The binder covers a surface of a bacterial SnoaL-like domain-containing protein made of several strands, one side of a helix and nearby loops. Aromatic and aliphatic side chains share this surface with acidic and basic ones.

The target sequence: MSLALPHAISDYFAISNGADIANVKHCFTADAVVTDEGKTHKGHAAIEAWQRAAQAAFDYSVEPVQFLTEGHRVTVTSNVVGNFPGSPIVLKHAFDLVGDKINTLEII

The binder is a nanobody (VHH), and it starts as: QLQLVESGGGLVQAGGSMRLSCAASRNYNIIMMGWHRQAPGKQRELVAHIVYETTYYADSVKGRFTISRDNTKNTVYLQMNSLKVEDTAVYYCAAFSFQEGGYYWGQGTQVTVSS

This is the structural model for those sequences.
């Protein structure tokens, strides 16, 4: 069962789950910033590189299970299942939207 | 390449307390650090992990064990209170990072709980 997430966020999770990484330009603003593991990734090229590295490192899937919307901020709680010890884990993705696109993403 | 150095462990009387520490050899922002254990004749099991600010505990240790993390030292701690004989095991530190491309284990430290 899919959640009723904003389309850009749903598209991001599809990319995380194996959809074409080139689709980053369609769901992120040109100046978008991702913060993950204490590092920032600015713009489409850096965000694509970040996704390629994560997917090359491990086989995993991400299932959004609930979300909270507060204005332009959408916080998604997800189960991440993969081929790493300690799986599954719970991650939170905090998105800020500008228009219909992701302007910031922070994994917490 | 990433190495984990455990300290703590040893012999403790049932009902007692013990603190384990595990330091990563590099100052990386590691997505997950945690503890697994393996008792004689059993499979290694997850005890606790911390992923960013979110903690998980196995049911068998909830309320007795506390995991915490000092990101400035890339060090994870396991405070074990109200220890039981069933907690006797080799405890392994684990760390995981997408950016480091790996999951890493320490050498293990023996925890023995005597009755």
């Amino acid at each position: 069962m899919s959640l009723a997430l904003p389309h850009a966020i749903s598209d991001y999770f599809a990319i995380s789950n194996g959809a074409d990484i080139a689709n980053v330009k369609h769901c992120f603003t040109a100046d978008a910033v991702v913060t993950d593991e204490g590092k920032t990734h600015k713009g489409h090229a850096a965000i694509e590189a970040w996704q390629r590295a994560a997917q090359a490192a491990f086989d995993y899937s991400v299932e959004p299970v609930q979300f909270l919307t507060e204005g332009h901020r959408v916080t998604v709680t997800s189960n991440v299942v993969g081929n790493f010890p300690g799986s599954p884990i719970v991650l939170k993705h905090a998105f800020d939207l500008v228009g219909d696109k992701i302007n910031t993403l922070e994994i917490i | 390449q990433l190495q984990l150095v455990e300290s703590g462990g040893g012999l403790v009387q049932a009902g007692g307390s013990m603190r384990l520490s595990c330091a990563a050899s590099r100052n990386y922002n590691i997505i997950m650090m945690g503890w697994h254990r393996q008792a004689p004749g059993k499979q290694r099991e997850l005890v606790a992990h911390i992923v960013y600010e979110t903690t998980y505990y196995a049911d068998s240790v909830k309320g007795r064990f506390t995991i915490s993390r000092d990101n400035t030292k890339n060090t994870v701690y396991l405070q074990m209170n109200s220890l039981k004989v069933e907690d006797t095991a080799v405890y392994y530190c684990a760390a995981f990072s997408f950016q480091e491309g790996g999951y890493y284990w320490g050498q293990g430290t023996q925890v023995t709980v005597s009755s």

Residues are numbered sequentially along each chain, without an antibody numbering scheme. Every structure and every effect on binding described here is computed, not measured. Each round makes three changes to the parent, the best design so far. The first parent is the starting nanobody, which the model cannot place reliably on the target.

Round 1 changes histidine 49 to asparagine and valine 51 to phenylalanine in CDR2, and phenylalanine 96 to tryptophan in CDR3. The variant is predicted to bind worse. Two side chains grow, but neither design has a dependable pose, so contacts cannot explain the drop.

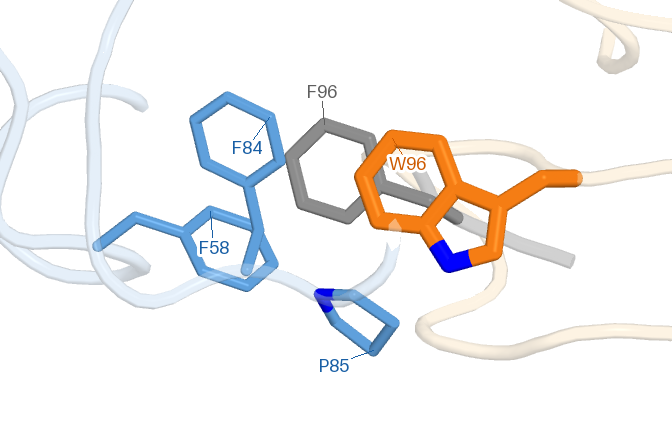
Phenylalanine 96 to tryptophan, with the old side chain in gray, the new one in orange, and target Phe58, Phe84 and Pro85 in blue. Only one of the repeated predictions is pictured each time, with dashes for its possible hydrogen bonds; the text counts only contacts that most of the models share.

Round 2 changes asparagine 29 to glycine in CDR1, histidine 49 to lysine and tyrosine 52 to arginine. The set is predicted to be harmful. CDR2 gains positive charge and the placement stays uncertain.

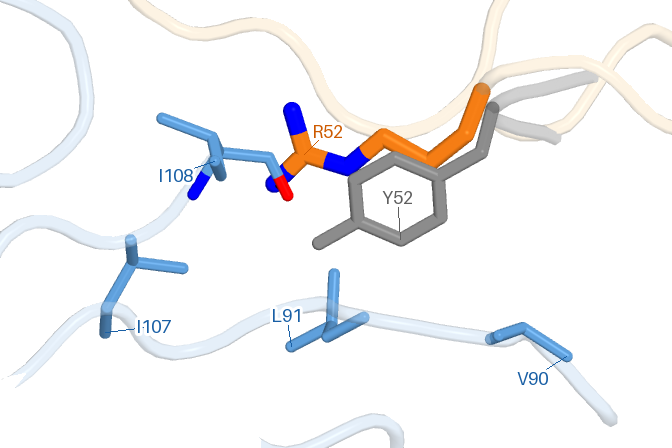
Tyrosine 52 to arginine near target Val90, Leu91, Ile107 and Ile108, with the parent laid onto the variant's pose.

Round 3 combines tyrosine 52 to arginine, phenylalanine 96 to isoleucine and glycine 101 to alanine. Together they are predicted to be harmless but no help. There is still no trustworthy interface to read, and the parent stays.

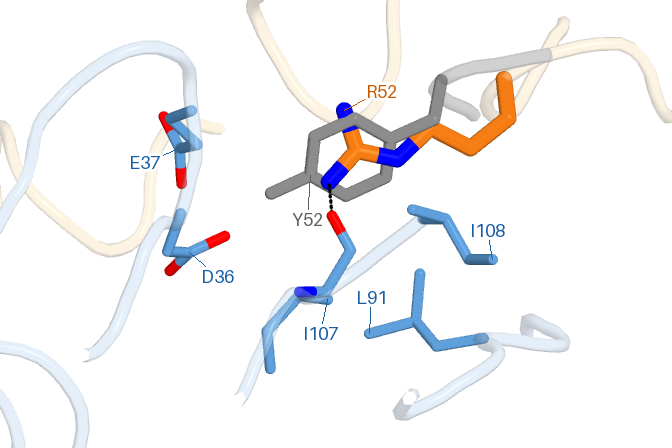
Tyrosine 52 to arginine, with target Asp36, Glu37, Leu91, Ile107 and Ile108.

Round 4 tries asparagine 29 to proline, phenylalanine 96 to valine and tyrosine 103 to arginine. By the model, this variant is less likely to bind. CDR3 loses two aromatic rings, though without a settled pose the cause remains open.

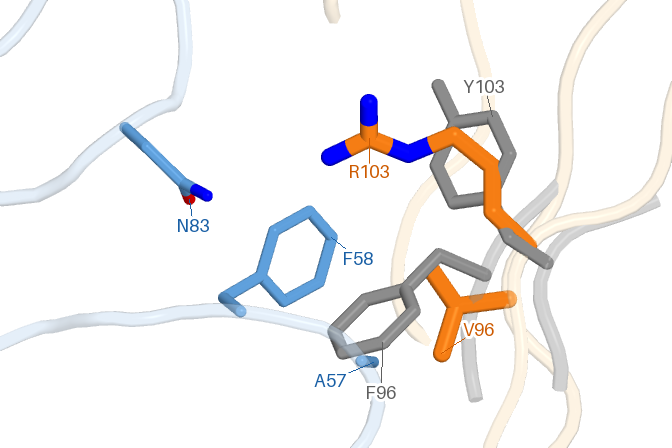
Tyrosine 103 to arginine and phenylalanine 96 to valine near target Ala57, Phe58 and Asn83, with the parent overlaid on the variant.

Round 5 changes tyrosine 52 to phenylalanine, phenylalanine 96 to methionine and tyrosine 103 to isoleucine. Predicted binding is worse. All three replacements are hydrophobic, and the nanobody's position remains unresolved.

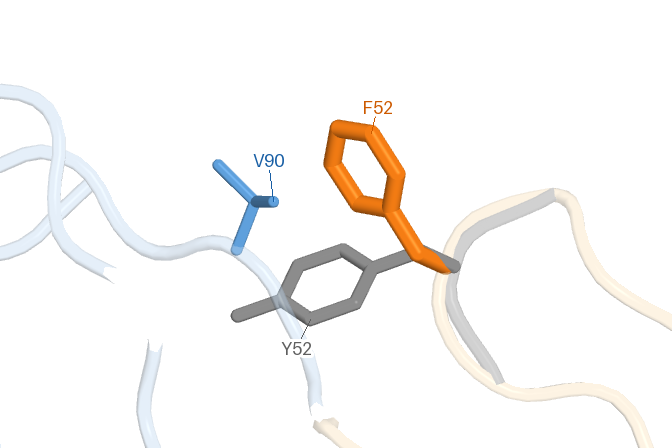
Tyrosine 52 to phenylalanine near target Val90, with the parent overlaid on the variant.

Round 6 takes valine 51 to isoleucine, glycine 101 to alanine and tyrosine 103 to leucine. These changes are predicted to be harmful, again with no reliable contacts to say why. The starting design is still the parent.

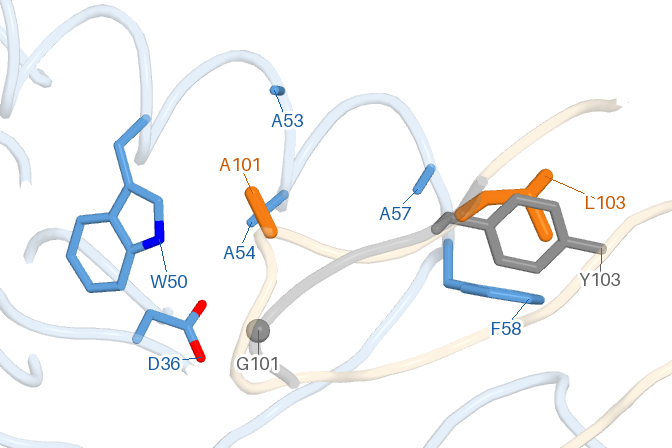
Tyrosine 103 to leucine and glycine 101 to alanine near target Trp50, Ala54 and Phe58, with the parent overlaid on the variant.

Round 7 changes isoleucine 31 to leucine, tyrosine 52 to valine and phenylalanine 98 to histidine. The variant is predicted to bind far better, and it becomes the parent with all three changes.

The pose is now well defined. Binder Leu31 lies against target Glu37 and Leu91, and its backbone hydrogen-bonds to Glu37. Binder Val52 meets target Ile108. Binder His98 rests against target Asp36 and Ala54, hydrogen-bonds to Asp36, and bonds through its backbone to Glu37 and to the backbone of Ala54. A compact valine may fit beside Ile108 more easily than tyrosine, and leucine branches farther from the backbone than isoleucine, which may ease its fit. The credit cannot be divided among the three.

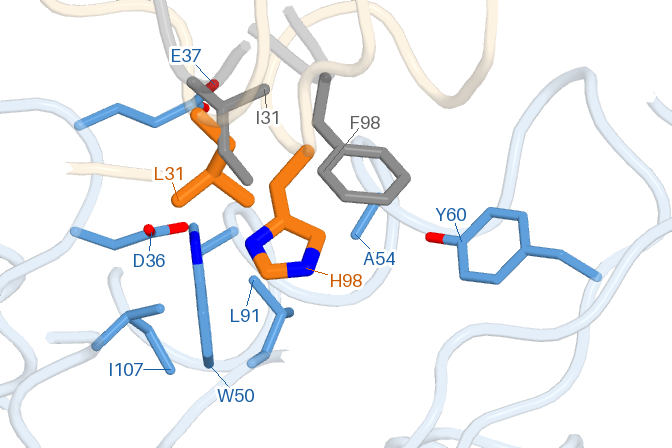
Phenylalanine 98 to histidine and isoleucine 31 to leucine, with target Asp36, Glu37, Ala54 and Leu91.

Round 8 changes leucine 31 to isoleucine, phenylalanine 96 to leucine and histidine 98 to phenylalanine. The model makes this variant much less likely to bind. Binder Ile31 keeps the contacts that leucine makes. Position 96 leaves target Tyr60, Val80 and Ile89 for Phe58 and Phe84. Binder Phe98 reaches target Phe58 and Tyr60 but lacks the hydrogen bonds to Asp36 and Ala54. Binder Tyr103 loses target Ile89 and gains Pro85, while binder Gln99 bonds to the backbone of Asp36. With gains as well as losses, the contacts do not clearly explain so large a drop.

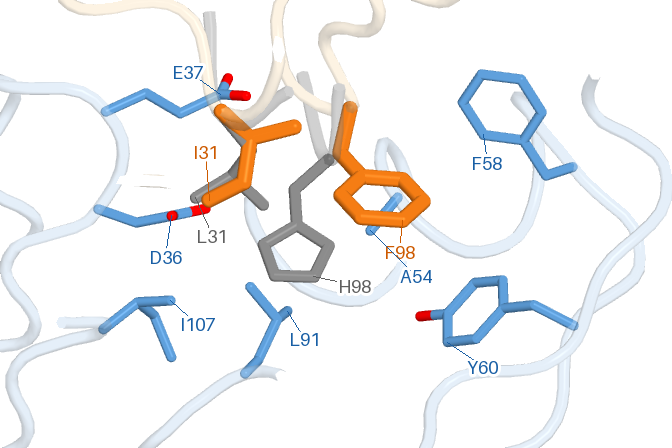
Histidine 98 to phenylalanine and leucine 31 to isoleucine, with target Asp36, Glu37, Phe58, Tyr60 and Leu91.

Round 9 combines asparagine 29 to glycine, leucine 31 to isoleucine and phenylalanine 96 to leucine. The combination is predicted to be very harmful. CDR1 loosens around target Glu37: Gly29 only grazes it, Tyr28 leaves it, and Ile31 loses its backbone hydrogen bond there, along with the contact to target Leu91. Binder Leu96 again shifts to target Phe58 and Phe84. New hydrogen bonds from binder Gln99 and Tyr103 to the target backbone apparently do not make up for the losses.

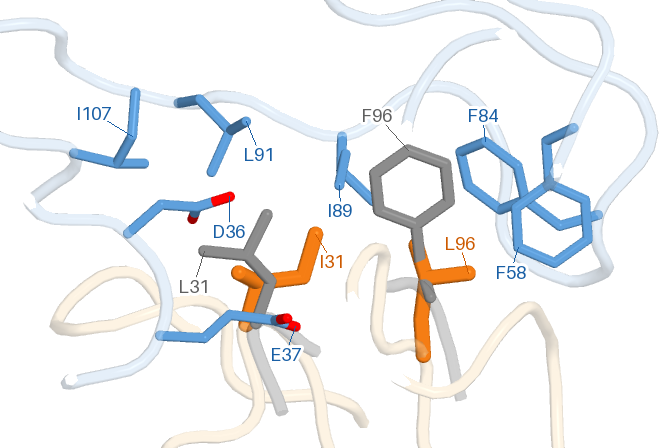
Phenylalanine 96 to leucine and leucine 31 to isoleucine, with target Glu37, Phe58, Phe84, Ile89 and Leu91.

Round 10 tries asparagine 29 to glycine, histidine 98 to phenylalanine and glutamine 99 to serine. Predicted binding is far worse, and the pose becomes uncertain. In the parent, all three residues touch target Glu37, and Gln99 also hydrogen-bonds to target Lys39. Serine may be too short to do the same work, though its effect is not isolated.

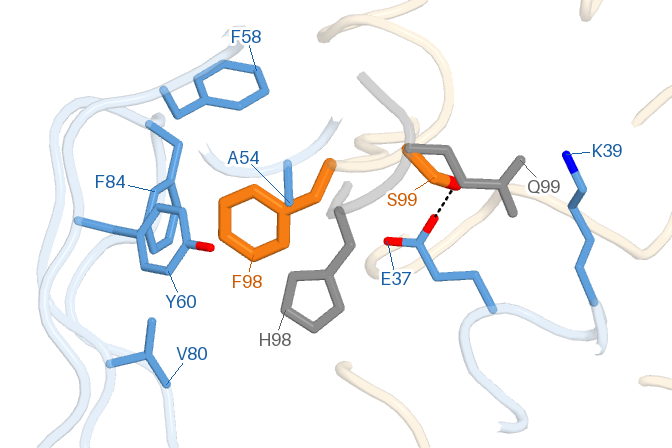
Histidine 98 to phenylalanine and glutamine 99 to serine, with target Glu37, Lys39, Phe58 and Tyr60.

Round 11 changes valine 51 to isoleucine, valine 52 to isoleucine and tyrosine 103 to asparagine. The variant is far less likely to bind, by the model, and cannot be placed reliably. The parent's valines meet target Ile89 and Ile108, while its Tyr103 lies against target Phe58, Phe84 and Ile89. A small polar amide probably covers that hydrophobic patch poorly, and the isoleucines may add crowding.

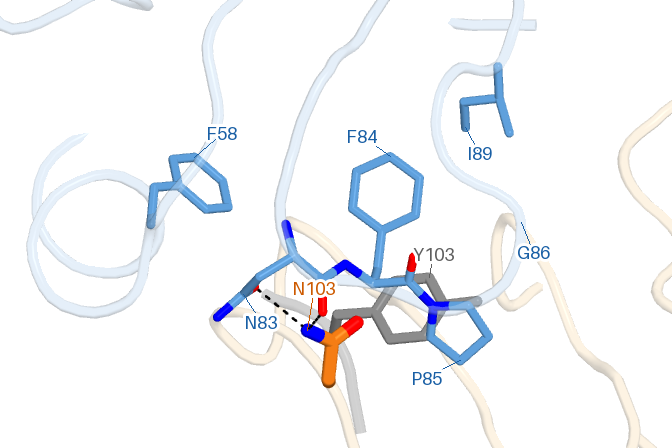
Tyrosine 103 to asparagine, with target Phe58, Phe84, Pro85 and Ile89.

Round 12 takes valine 51 to methionine, glutamine 99 to arginine and glycine 102 to tyrosine. These changes are predicted to be strongly harmful, leaving no dependable pose. Arginine would bring positive charge close to target Lys39. The parent's Gly102 just brushes target Phe58 and Tyr60, where a tyrosine may not fit, and methionine may be too long beside target Ile89.

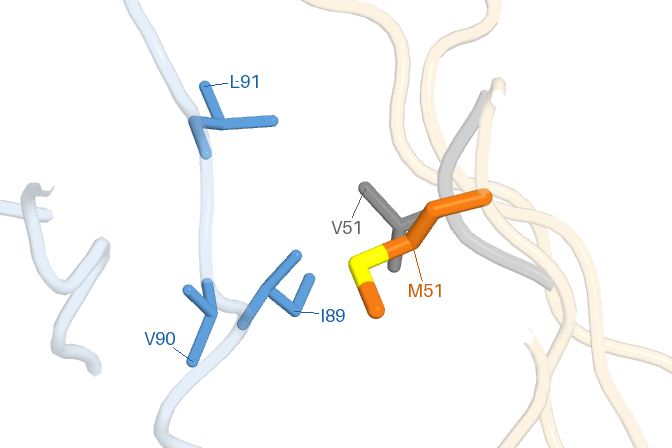
Valine 51 to methionine near target Ile89, Val90 and Leu91, with the variant laid onto the parent's pose.

Round 13 changes valine 51 to isoleucine, valine 52 to arginine and tyrosine 103 to leucine. The result is predicted to bind much worse, and its placement is unclear. A long, charged arginine seems a poor partner for target Ile108. Leucine keeps position 103 hydrophobic but lacks the flat ring that the parent offers target Phe58 and Phe84.

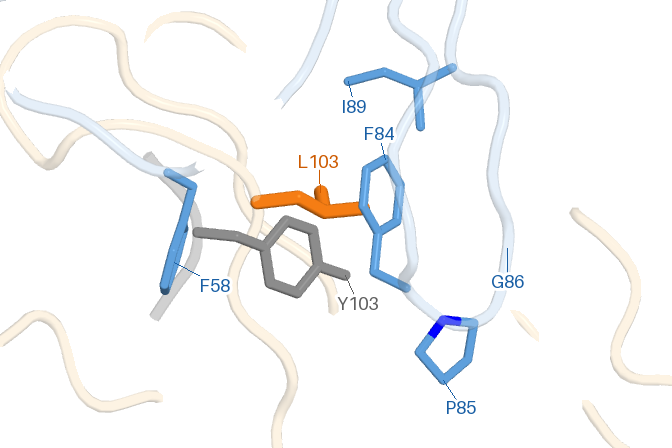
Tyrosine 103 to leucine, with target Phe58, Phe84, Pro85 and Ile89.

Round 14 combines asparagine 29 to glycine, leucine 31 to phenylalanine and glutamine 99 to serine. Binding becomes much less likely in the model, with no settled pose. A ring may be too bulky where the parent's Leu31 meets target Glu37 and Leu91, and serine again shortens the side chain that reaches target Lys39.

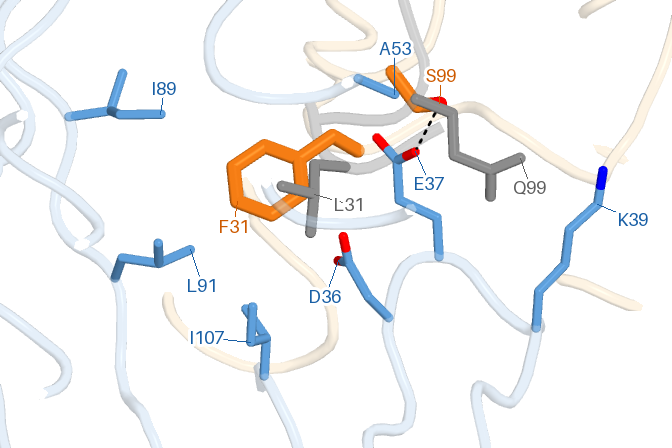
Leucine 31 to phenylalanine and glutamine 99 to serine, with target Glu37, Lys39 and Leu91.

Round 15 tries tyrosine 28 to alanine, isoleucine 30 to phenylalanine and valine 51 to leucine. The set is predicted to be very harmful. The parent's Tyr28 leans on target Glu37, its Ile30 hardly reaches that residue, and its Val51 sits on target Ile89. Losing the tyrosine ring or adding bulk at the other two sites could be responsible, but the variant's pose is too uncertain to tell.

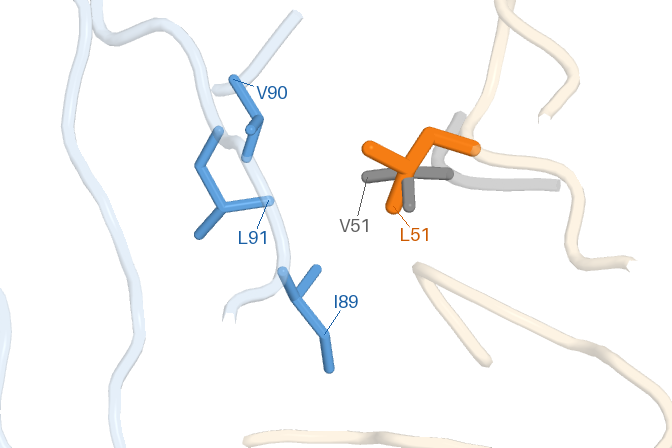
Valine 51 to leucine near target Ile89, Val90 and Leu91, with the variant overlaid on the parent.

Round 16 changes asparagine 29 to glycine, valine 52 to arginine and glutamine 99 to serine. This variant is predicted to bind far worse and has no reliable placement. It plausibly disturbs two regions at once, the hydrophobic contact at target Ile108 and the polar contacts at target Glu37 and Lys39. The round 7 design remains the parent.

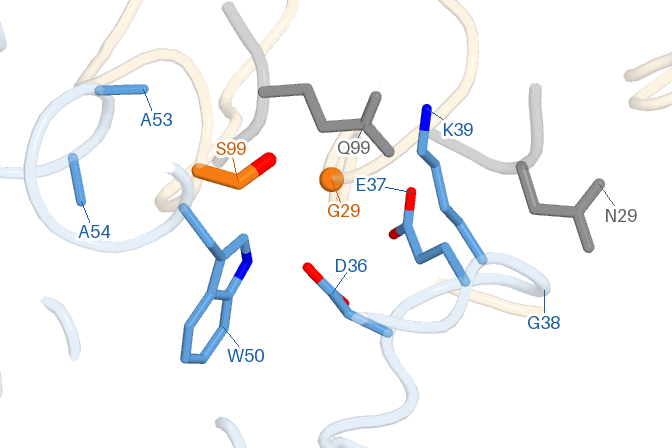
Glutamine 99 to serine and asparagine 29 to glycine, with target Asp36, Glu37, Lys39 and Trp50.

Round 17 combines asparagine 29 to glycine, phenylalanine 96 to leucine and histidine 98 to phenylalanine. The set is predicted to be helpful, and all three changes pass into the new parent.

Binder Gly29 makes a backbone-to-backbone hydrogen bond with target Glu37, perhaps aided by glycine's flexibility. Binder Leu96 moves to target Phe58 and Phe84. Binder Phe98 gives up histidine's hydrogen bonds to target Asp36 and Ala54 but lies against Ala54, Phe58, Tyr60, Val80 and Phe84, apparently filling some of the space that Phe96 vacates. Binder Thr54 gains target Val90, and binder Gln99 trades its bond to target Lys39 for packing and a hydrogen bond at Trp50. Target Glu37 loses its contact with binder Tyr28 and its bond to the Leu31 backbone.

Each pair of these changes also occurs in a variant predicted to bind far worse, alongside Ile31 in rounds 8 and 9 and Ser99 in round 10. This suggests that the three work together, that they need Leu31 and Gln99, or both.

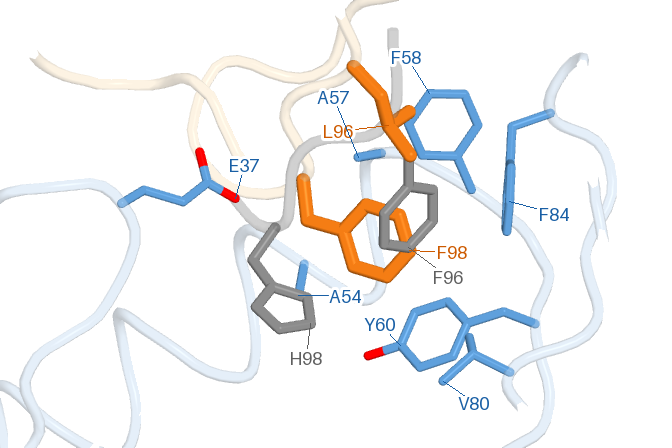
Histidine 98 to phenylalanine and phenylalanine 96 to leucine, with target Ala54, Phe58, Tyr60, Val80 and Phe84.

Round 18 changes histidine 49 to valine, valine 51 to tyrosine and glutamate 100 to histidine. By the model, the variant is far less likely to bind, and the parent stays. The new pose is unreliable, so only the old contacts offer clues. Histidine removes the negative charge with which binder Glu100 forms a salt bridge to target Lys39, and tyrosine may crowd target Ile89. The parent's His49 only skims target Gly86, Pro88 and Ile89.

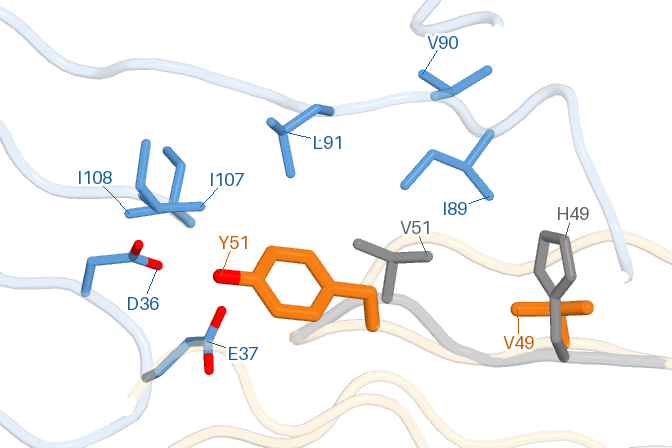
Valine 51 to tyrosine and histidine 49 to valine near target Ile89, Val90 and Leu91, with the variant overlaid on the parent.

The best design overall comes from round 17. It has a confidently modelled interface and is predicted to bind far better than the start. It carries asparagine 29 to glycine, isoleucine 31 to leucine, tyrosine 52 to valine and phenylalanine 96 to leucine, with position 98 back at its starting phenylalanine.

Its sequence: QLQLVESGGGLVQAGGSMRLSCAASRNYGILMMGWHRQAPGKQRELVAHIVVETTYYADSVKGRFTISRDNTKNTVYLQMNSLKVEDTAVYYCAALSFQEGGYYWGQGTQVTVSS

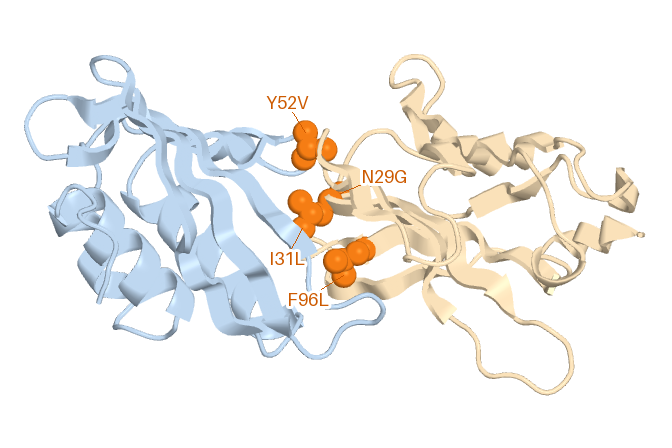
The whole final complex, with the target in pale blue, the binder in pale orange and the side chains that differ from the start as orange spheres.

Against this target, the predictions favor hydrophobic cover for the patch formed by Phe58, Tyr60, Val80 and Phe84. The best design supplies it with Leu96 and Phe98, while its Tyr103 and framework Trp105 rest on target Pro85. Along the strands, the predictions favor modest aliphatic side chains: binder Leu31 on target Leu91, Val51 on Ile89, and Val52 on Ile107 and Ile108. The polar anchor is target Glu37, which hydrogen-bonds with binder Ser97 and the backbones of Gly29, Phe98 and Gln99. Beside it, the favored binder has a glutamine at 99 long enough to reach target Trp50, and an acidic residue at 100 facing target Lys39.

The predictions disfavor variants with larger side chains at binder positions 51 and 52, isoleucine or phenylalanine at 31, serine or arginine at 99, or the loss of Glu100 or Tyr103. Each warning rests on changes made in groups, and the preferences at 29, 96 and 98 appear to depend on their neighbors, so those positions are best judged together.